Strand pairing between a minibinder and a DUF4265 domain

The target, a DUF4265 domain-containing protein from Spongiibacteraceae: MSSDDFSATETRIELLAGIHPSNRQPIFEQVLVTPTDTEDQYKLLKSPLFVRGVAAQDVVSLQKASRGRFDVVSRSGVLALRVFFKSPDPDLETQLSAEMEKLGGSLDIQSERALAYSIHFGVGFSSIEGLISQWIGDKQVQWNYGNVYDPKTGEPLNWWQDMLNA

The starting design, a minibinder of 88 residues: GKKIKITIDLDKGKVEVEYEGIKIKNKDEGVKVTVKKKGNKITIVIELEEDDVKIIIKLHFLDDDNIQVEIFIKKGNVINIYKFKLKR

Predicted structure:
């Protein structure tokens, strides 16, 4: 059998998420993207679960020998918010997702024990964190922002401050 | 987007993929092809040993005339995915 010419249905890039502590091998996450007009630059369509320093609608540069490393070319203002459960909790997932949607956020990735949300920083850190503590505070659930702190230095990235001053 | 053409004739052991103007054949030097059949599904894995390129072709034979095709092309850290249906 043969096919006609077909265009890609979707594009993903494989980004370095970390180094496995026991065997020292790289850990990669496939992230849904759309190519930009620049060959090595991709716009993320979803905030990652594990890759840090980046969120949905950011543009990254991923060069051929990068081995999943990237640079952020532009930031969208989206916060990546990740929630990790010790055990699956579908009721909490449903409730939290509905509350995030009320604030204009979205559930980008759902897995058995992890969620990735996108929400614009303009909602306000206090409002987001107040919502989170209302629904998570008494459960064995961990959460963090994926793109607020530099994964190498631990220092705030502060990109939101630059956007506020503009 | 990048375009793809495939040609598969399992009776003749023929697997050919054209991607980015380059034609890849299962008998070419440096090309490793693995075929796995499970019921009405066939998975073909093509690896280009020199070029960090991996192609996975999944064929789902819906009936005698209709095949659902999924193709995954990984080149370096970029993965392009194609989904379409073929009619015999």
């Amino acid at each position: 059998m043969s096919s006609d010419d077909f265009s890609a249905t979707e594009t993903r890039i494989e980004l370095l998420a970390g180094i496995h502590p026991s065997n020292r091998q790289p850990i990669f996450e496939q992230v849904l993207v759309t190519p930009t007009d620049t060959e090595d630059q991709y716009k993320l369509l979803k905030s990652p679960l594990f890759v840090r320093g980046v969120a949905a609608q950011d543009v990254v540069s991923l060069q051929k020998a990068s081995r999943g490393r990237f640079d952020v070319v532009s930031r969208s203002g989206v916060l990546a918010l990740r929630v990790f459960f010790k055990s699956p909790d579908p009721d909490l997932e449903t409730q939290l997702s509905a509350e995030m949607e009320k604030l204009g956020g979205s559930l980008d990735i759902q897995s058995e024990r992890a969620l990735a949300y996108s929400i614009h920083f303009g909602v306000g850190f206090s409002s987001i964190e107040g919502l989170i503590s209302q629904w998570i505070g008494d459960k064995q659930v961990q959460w963090n922002y994926g793109n607020v702190y530099d994964p190498k230095t631990g220092e705030p990235l502060n990109w939101w401050q630059d956007m506020l001053n503009a | 987007g990048k375009k793809i053409k495939i040609t598969i004739d399992l009776d003749k052991g023929k697997v050919e993929v054209e991607y980015e103007g380059i034609k890849i054949k299962n008998k070419d030097e440096g090309v490793k092809v693995t075929v796995k059949k499970k019921g009405n599904k066939i998975t073909i894995v093509i690896e280009l040993e020199e070029d960090d390129v991996k192609i996975i072709i999944k064929l789902h034979f819906l009936d005698d005339d209709n095949i659902q095709v999924e193709i995954f092309i990984k080149k370096g850290n970029v993965i392009n995915i194609y989904k379409f249906k073929l009619k015999r």

The site is mainly the target's N-terminal stretch, M1 to E14, which is rich in acidic and hydroxyl-bearing side chains. Binder strand 1 pairs with its first part through backbone hydrogen bonds, while strand 8 and the preceding loop follow target T9 to E14. Binder Y82 and F84 lie against target F6, and binder K74 forms a salt bridge with target E14.

All structures and outcomes here come from computed predictions, not from measurement. Each mutant is made from the template, meaning the best design so far, and is compared with it.

1. Relative to the template, K3V makes the predicted interaction neither noticeably stronger nor weaker. The lysine, on strand 1, rests against target D5 and F6, whereas valine reaches only D5. Binder I4 and I6 lose backbone hydrogen bonds, but binder K2 gains one to target D5 and I4 now leans on target F6, changes that may offset one another. The template keeps K3.

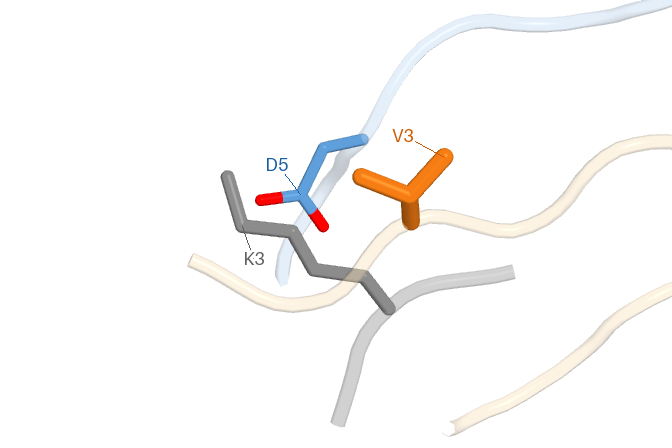
The K3V swap beside target D5, with the old binder laid onto the new pose, the old side chain in gray, the new in orange and the target in blue. In every panel, a dashed line is a polar contact in that particular model; the description keeps to bonds found in a majority of the models.

2. Owing to I4V, the modelled complex strengthens. Both residues make the same backbone hydrogen bond from strand 1 to target F6, and the only new contact is the packing of binder T7 against target S2. Valine keeps the β-branching that suits a strand with less bulk, but the contacts do little to explain the gain. V4 enters the template.

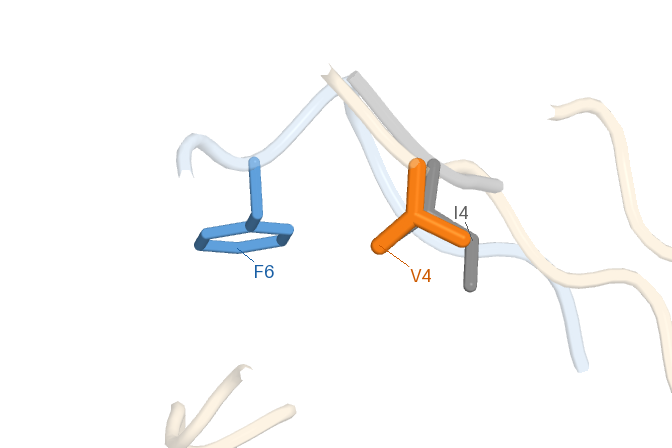
The I4V swap beside target F6.

3. Binding after K5Q and I8V is predicted to be weaker. On strand 1, glutamine replaces the lysine's packing against target S3 with a hydrogen bond to that residue's backbone. Valine keeps the backbone pairing with target M1 but loses the isoleucine's packing there. Lost packing may outweigh the added hydrogen bonding, although the two swaps cannot be judged separately. Neither is retained.

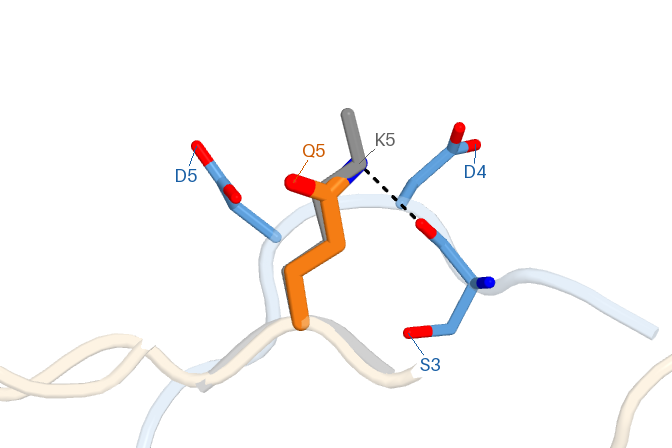
The K5Q swap with target S3, D4 and D5.

4. With K74Y, I81H and F84R in place, predicted binding falls steeply. Tyrosine on strand 7 gives up the salt bridge to target E14 and finds no lasting partner. On strand 8, histidine preserves the pairing with target T9 and E10, while arginine stays against target F6, leaves S3 and bonds to the backbone of D5. The broken ion pair and the charge placed beside an aromatic ring are both plausible costs, but neither is isolated. The template stands.

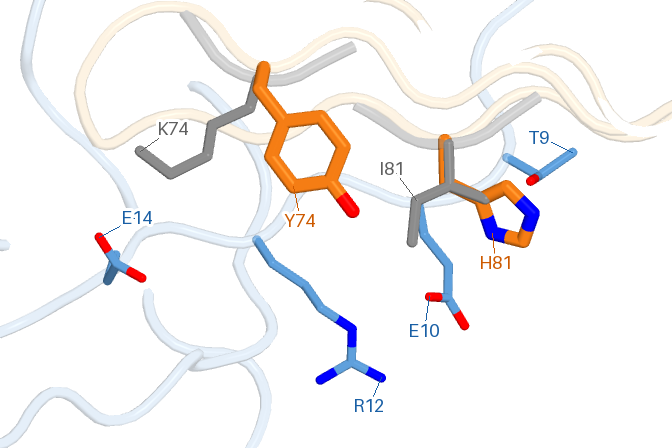
The I81H and K74Y swaps with target T9, E10, R12 and E14.

5. Relative to the template, V4Q makes the computed interaction weaker. The valine's backbone bond to target F6 disappears, and glutamine only grazes target S3 to F6. Binder K3 also loses its packing against target D5 and F6. Since isoleucine and valine both support the pairing, a β-branched, nonpolar residue probably helps hold strand 1 in shape. V4 stays.

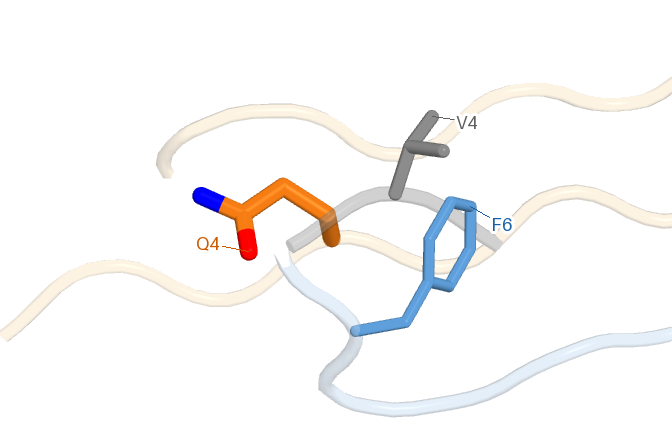
The V4Q swap beside target F6.

6. Owing to K5Q and F84Y, the complex is expected to weaken. Glutamine loses the lysine's contact with target S3, while tyrosine covers target S3 and F6 just as phenylalanine does. Binder T7 lets go of target S2, although binder K83 gains a salt bridge to target E10. K5Q also appears in mutant 3, which makes it a suspect, but in neither case is it alone. Both swaps are dropped.

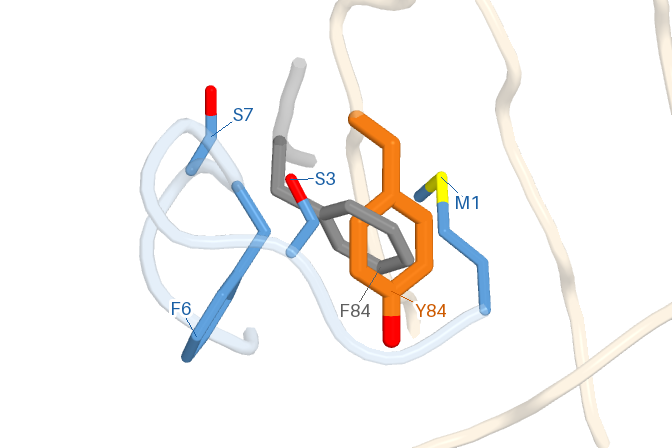
The F84Y swap with target M1, S3, F6 and S7.

7. Binding after I6F, I8E and L48K is predicted to be stronger. Part of strand 1 shifts register: the backbone partner of binder position 6 moves from target S3 to D4, and that of position 8 from target M1 to S2. The new phenylalanine lies against the target's own F6, and the glutamate trades packing against target M1 for a hydrogen bond to S2. Position 48, on strand 5, has no stable target contact before or after. Aromatic packing and a polar partner for serine may together favor the new register. All three swaps join the template.

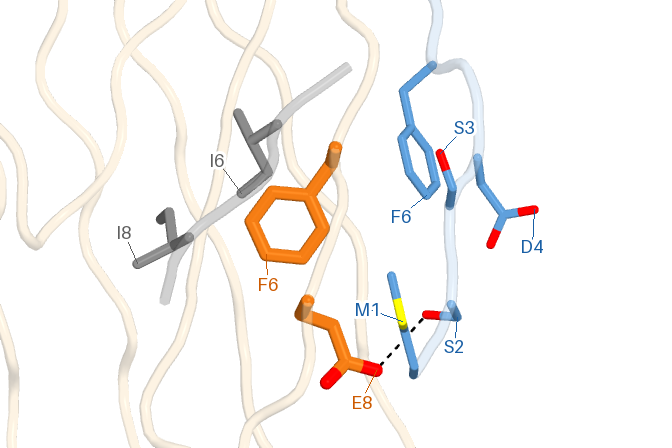
The I6F and I8E swaps with target M1, S2, S3, D4 and F6.

8. With E8M, K74L and Y82F in place, modelled binding falls. Methionine leaves target S2 for M1, and binder F6 slips back to target S3, losing its aromatic contact. Leucine cannot keep the salt bridge to target E14, whereas phenylalanine on strand 8 retains the tyrosine's packing against target F6, S7 and A8. The contacts point toward the first two swaps without proving either responsible. The template is unchanged.

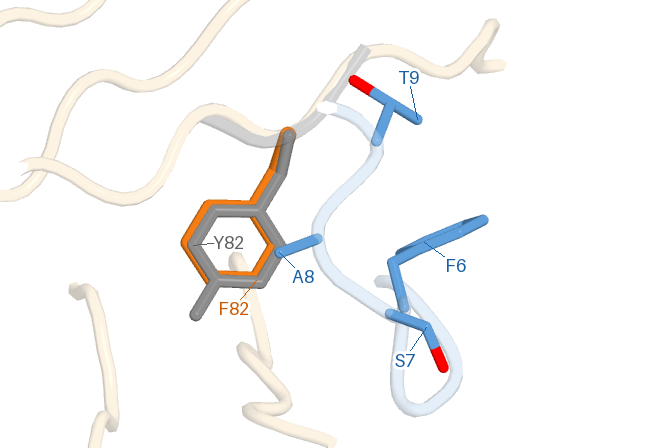
The Y82F swap with target F6, S7, A8 and T9.

9. Relative to the template, K74R leaves the predicted interaction about as strong as before. Arginine forms the same salt bridge from strand 7 to target E14, and no other contact changes. Positive charge appears to matter more here than the shape of the group carrying it. K74 remains.

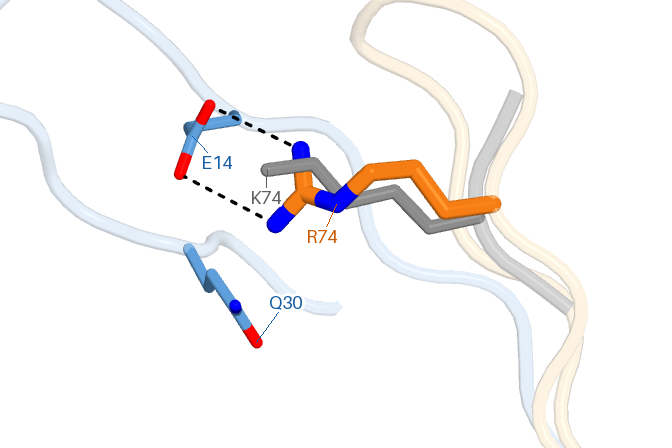
The K74R swap with target E14 and Q30.

10. Owing to G13D and Y82F, the computed complex strengthens. Binder position 13, in a loop, makes no persistent target contact as either residue. F82 packs against target S7 and A8 but lacks the tyrosine's contact with F6, and binder K2 gains a backbone bond to target A8. The longer pairing may help, yet it also occurs in mutants 3 and 8, so the contacts leave the gain unexplained. Neither swap earns separate credit, and both are carried forward.

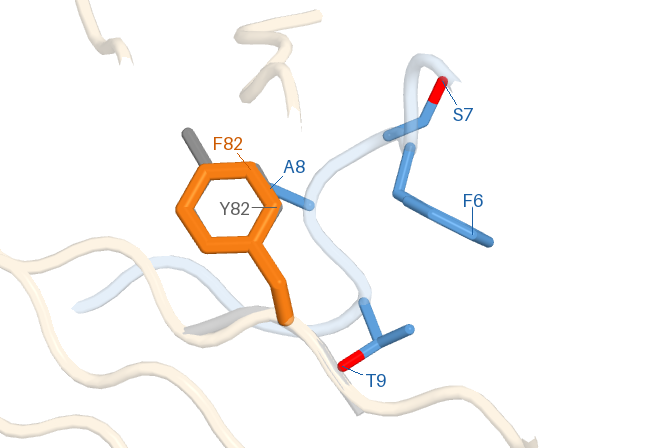
The Y82F swap beside target F6 through T9.

11. Binding after K5E and K83E is predicted to be far weaker. In the template, K5 on strand 1 only brushes target S3 to D5, and K83 on strand 8 only brushes target T9. The mutant cannot be placed reliably on the target, so its contacts are unknown. Repulsion is a reasonable guess, since both charge reversals lie along a stretch bearing target D4, D5 and E10. The template keeps both lysines.

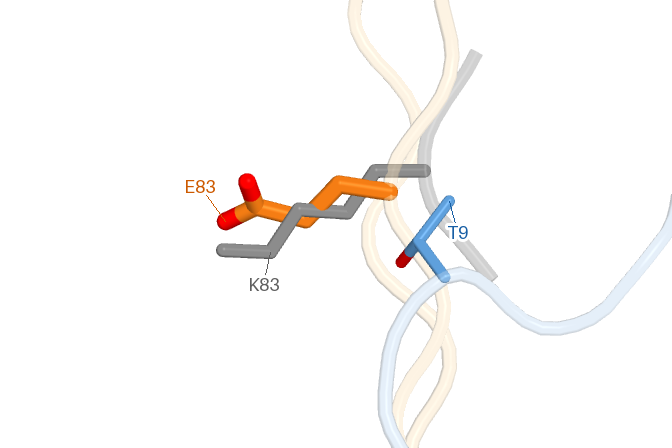
The K83E swap near target T9, with the mutant laid onto the earlier design's pose.

12. With F82G in place, expected binding falls sharply. The ring on strand 8 covers target S7 and A8, which glycine scarcely reaches. Strand 1 changes too, as binder F6 returns from target D4 to S3 and parts from target F6. Glycine removes packing surface and makes a strand more flexible, so a ring, whether phenylalanine or tyrosine, probably supports the surrounding interface. F82 is kept.

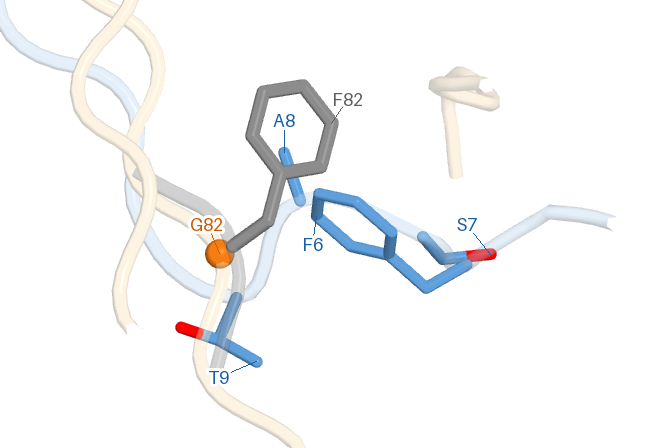
The F82G swap with target F6, S7, A8 and T9.

13. Relative to the template, E8I makes the predicted interaction much weaker. Glutamate pairs with target S2 and adds a further hydrogen bond to it, whereas isoleucine pairs with target M1. Binder F6 reverts to the earlier register, and binder T7 loses its hydrogen bond to target S3. By undoing one swap from mutant 7, this mutant shows that E8 matters in the present template, probably because its carboxylate helps fix the register. E8 stays.

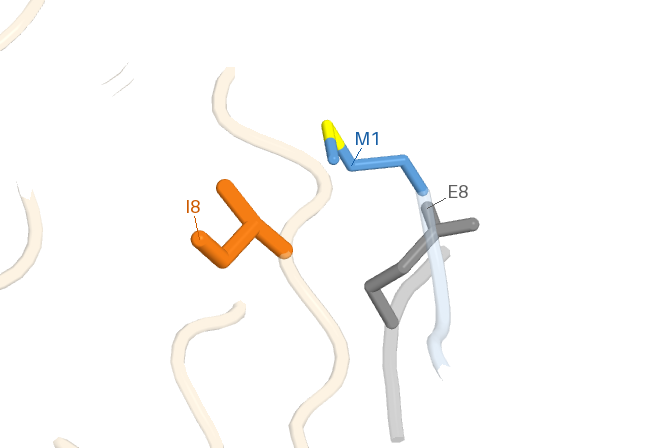
The E8I swap near target M1, with the old binder laid onto the new pose.

14. Owing to D52E, the modelled complex weakens. Neither acid makes a lasting target contact from this binder loop. Even so, binder F6 moves from target D4 to S3 and exchanges packing against target F6 for M1, while binder T7 loses its bond to target S3. The contacts do not reveal how one extra methylene group would cause this shift. The swap is set aside.

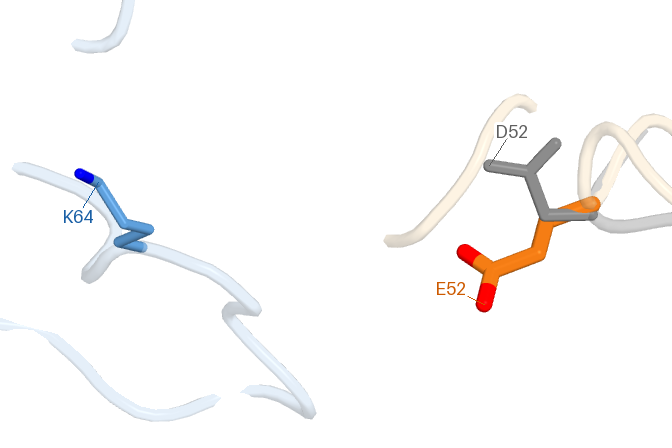
The D52E swap with target K64.

15. Binding after N80T and I81E is predicted to be about the same. On strand 8, threonine loses the asparagine's hydrogen bond to target T11 and its packing against A8. Glutamate preserves the backbone bonds to target T9 and E10, but replaces packing against E10 with a close approach of like charges. This tolerance suggests that the backbone does most of the work here. Neither swap is adopted.

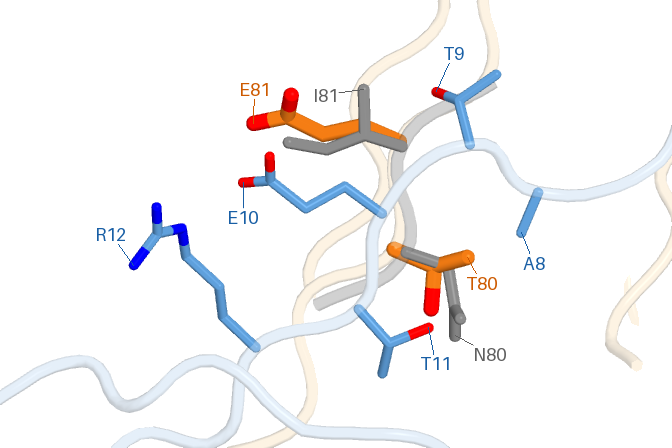
The I81E and N80T swaps with target A8 through R12.

The best design overall is mutant 10, which carries I4V, I6F, I8E, G13D, L48K and Y82F. Its predicted binding is far stronger than that of the starting design, and its interface is modelled with confidence.

Its sequence: GKKVKFTEDLDKDKVEVEYEGIKIKNKDEGVKVTVKKKGNKITIVIEKEEDDVKIIIKLHFLDDDNIQVEIFIKKGNVINIFKFKLKR

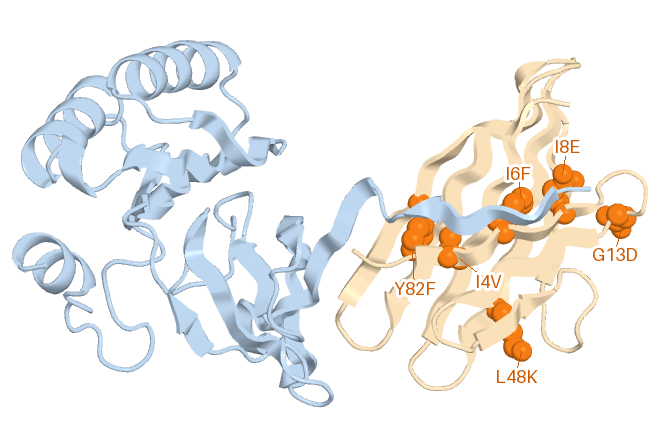
The whole final complex, with the target in pale blue, the binder in pale orange and the side chains that differ from the start as orange spheres.

The predictions favor a binder that pairs with the target's N-terminal stretch along two strands. On strand 1, they prefer a small β-branched residue at position 4 and glutamate at position 8, bonded to target S2. Phenylalanine at binder position 6 meets target F6 in this register, although its own contribution is never isolated. Along strand 8 and the preceding loop, binder N77, I79 and I81 supply backbone pairing, with some side-chain freedom at positions 80 and 81. Rings at binder positions 82 and 84 cover target F6 to A8, and either lysine or arginine at position 74 complements target E14.

The predictions disfavor glutamine at binder position 4, glycine at 82 and a return to a nonpolar residue at 8, along with other changes that send strand 1 back to its earlier register. Combined swaps also argue, less directly, against removing the positive charge at 74, replacing K5 or F84, and making positions 5 and 83 both acidic beside this already acidic stretch of the target.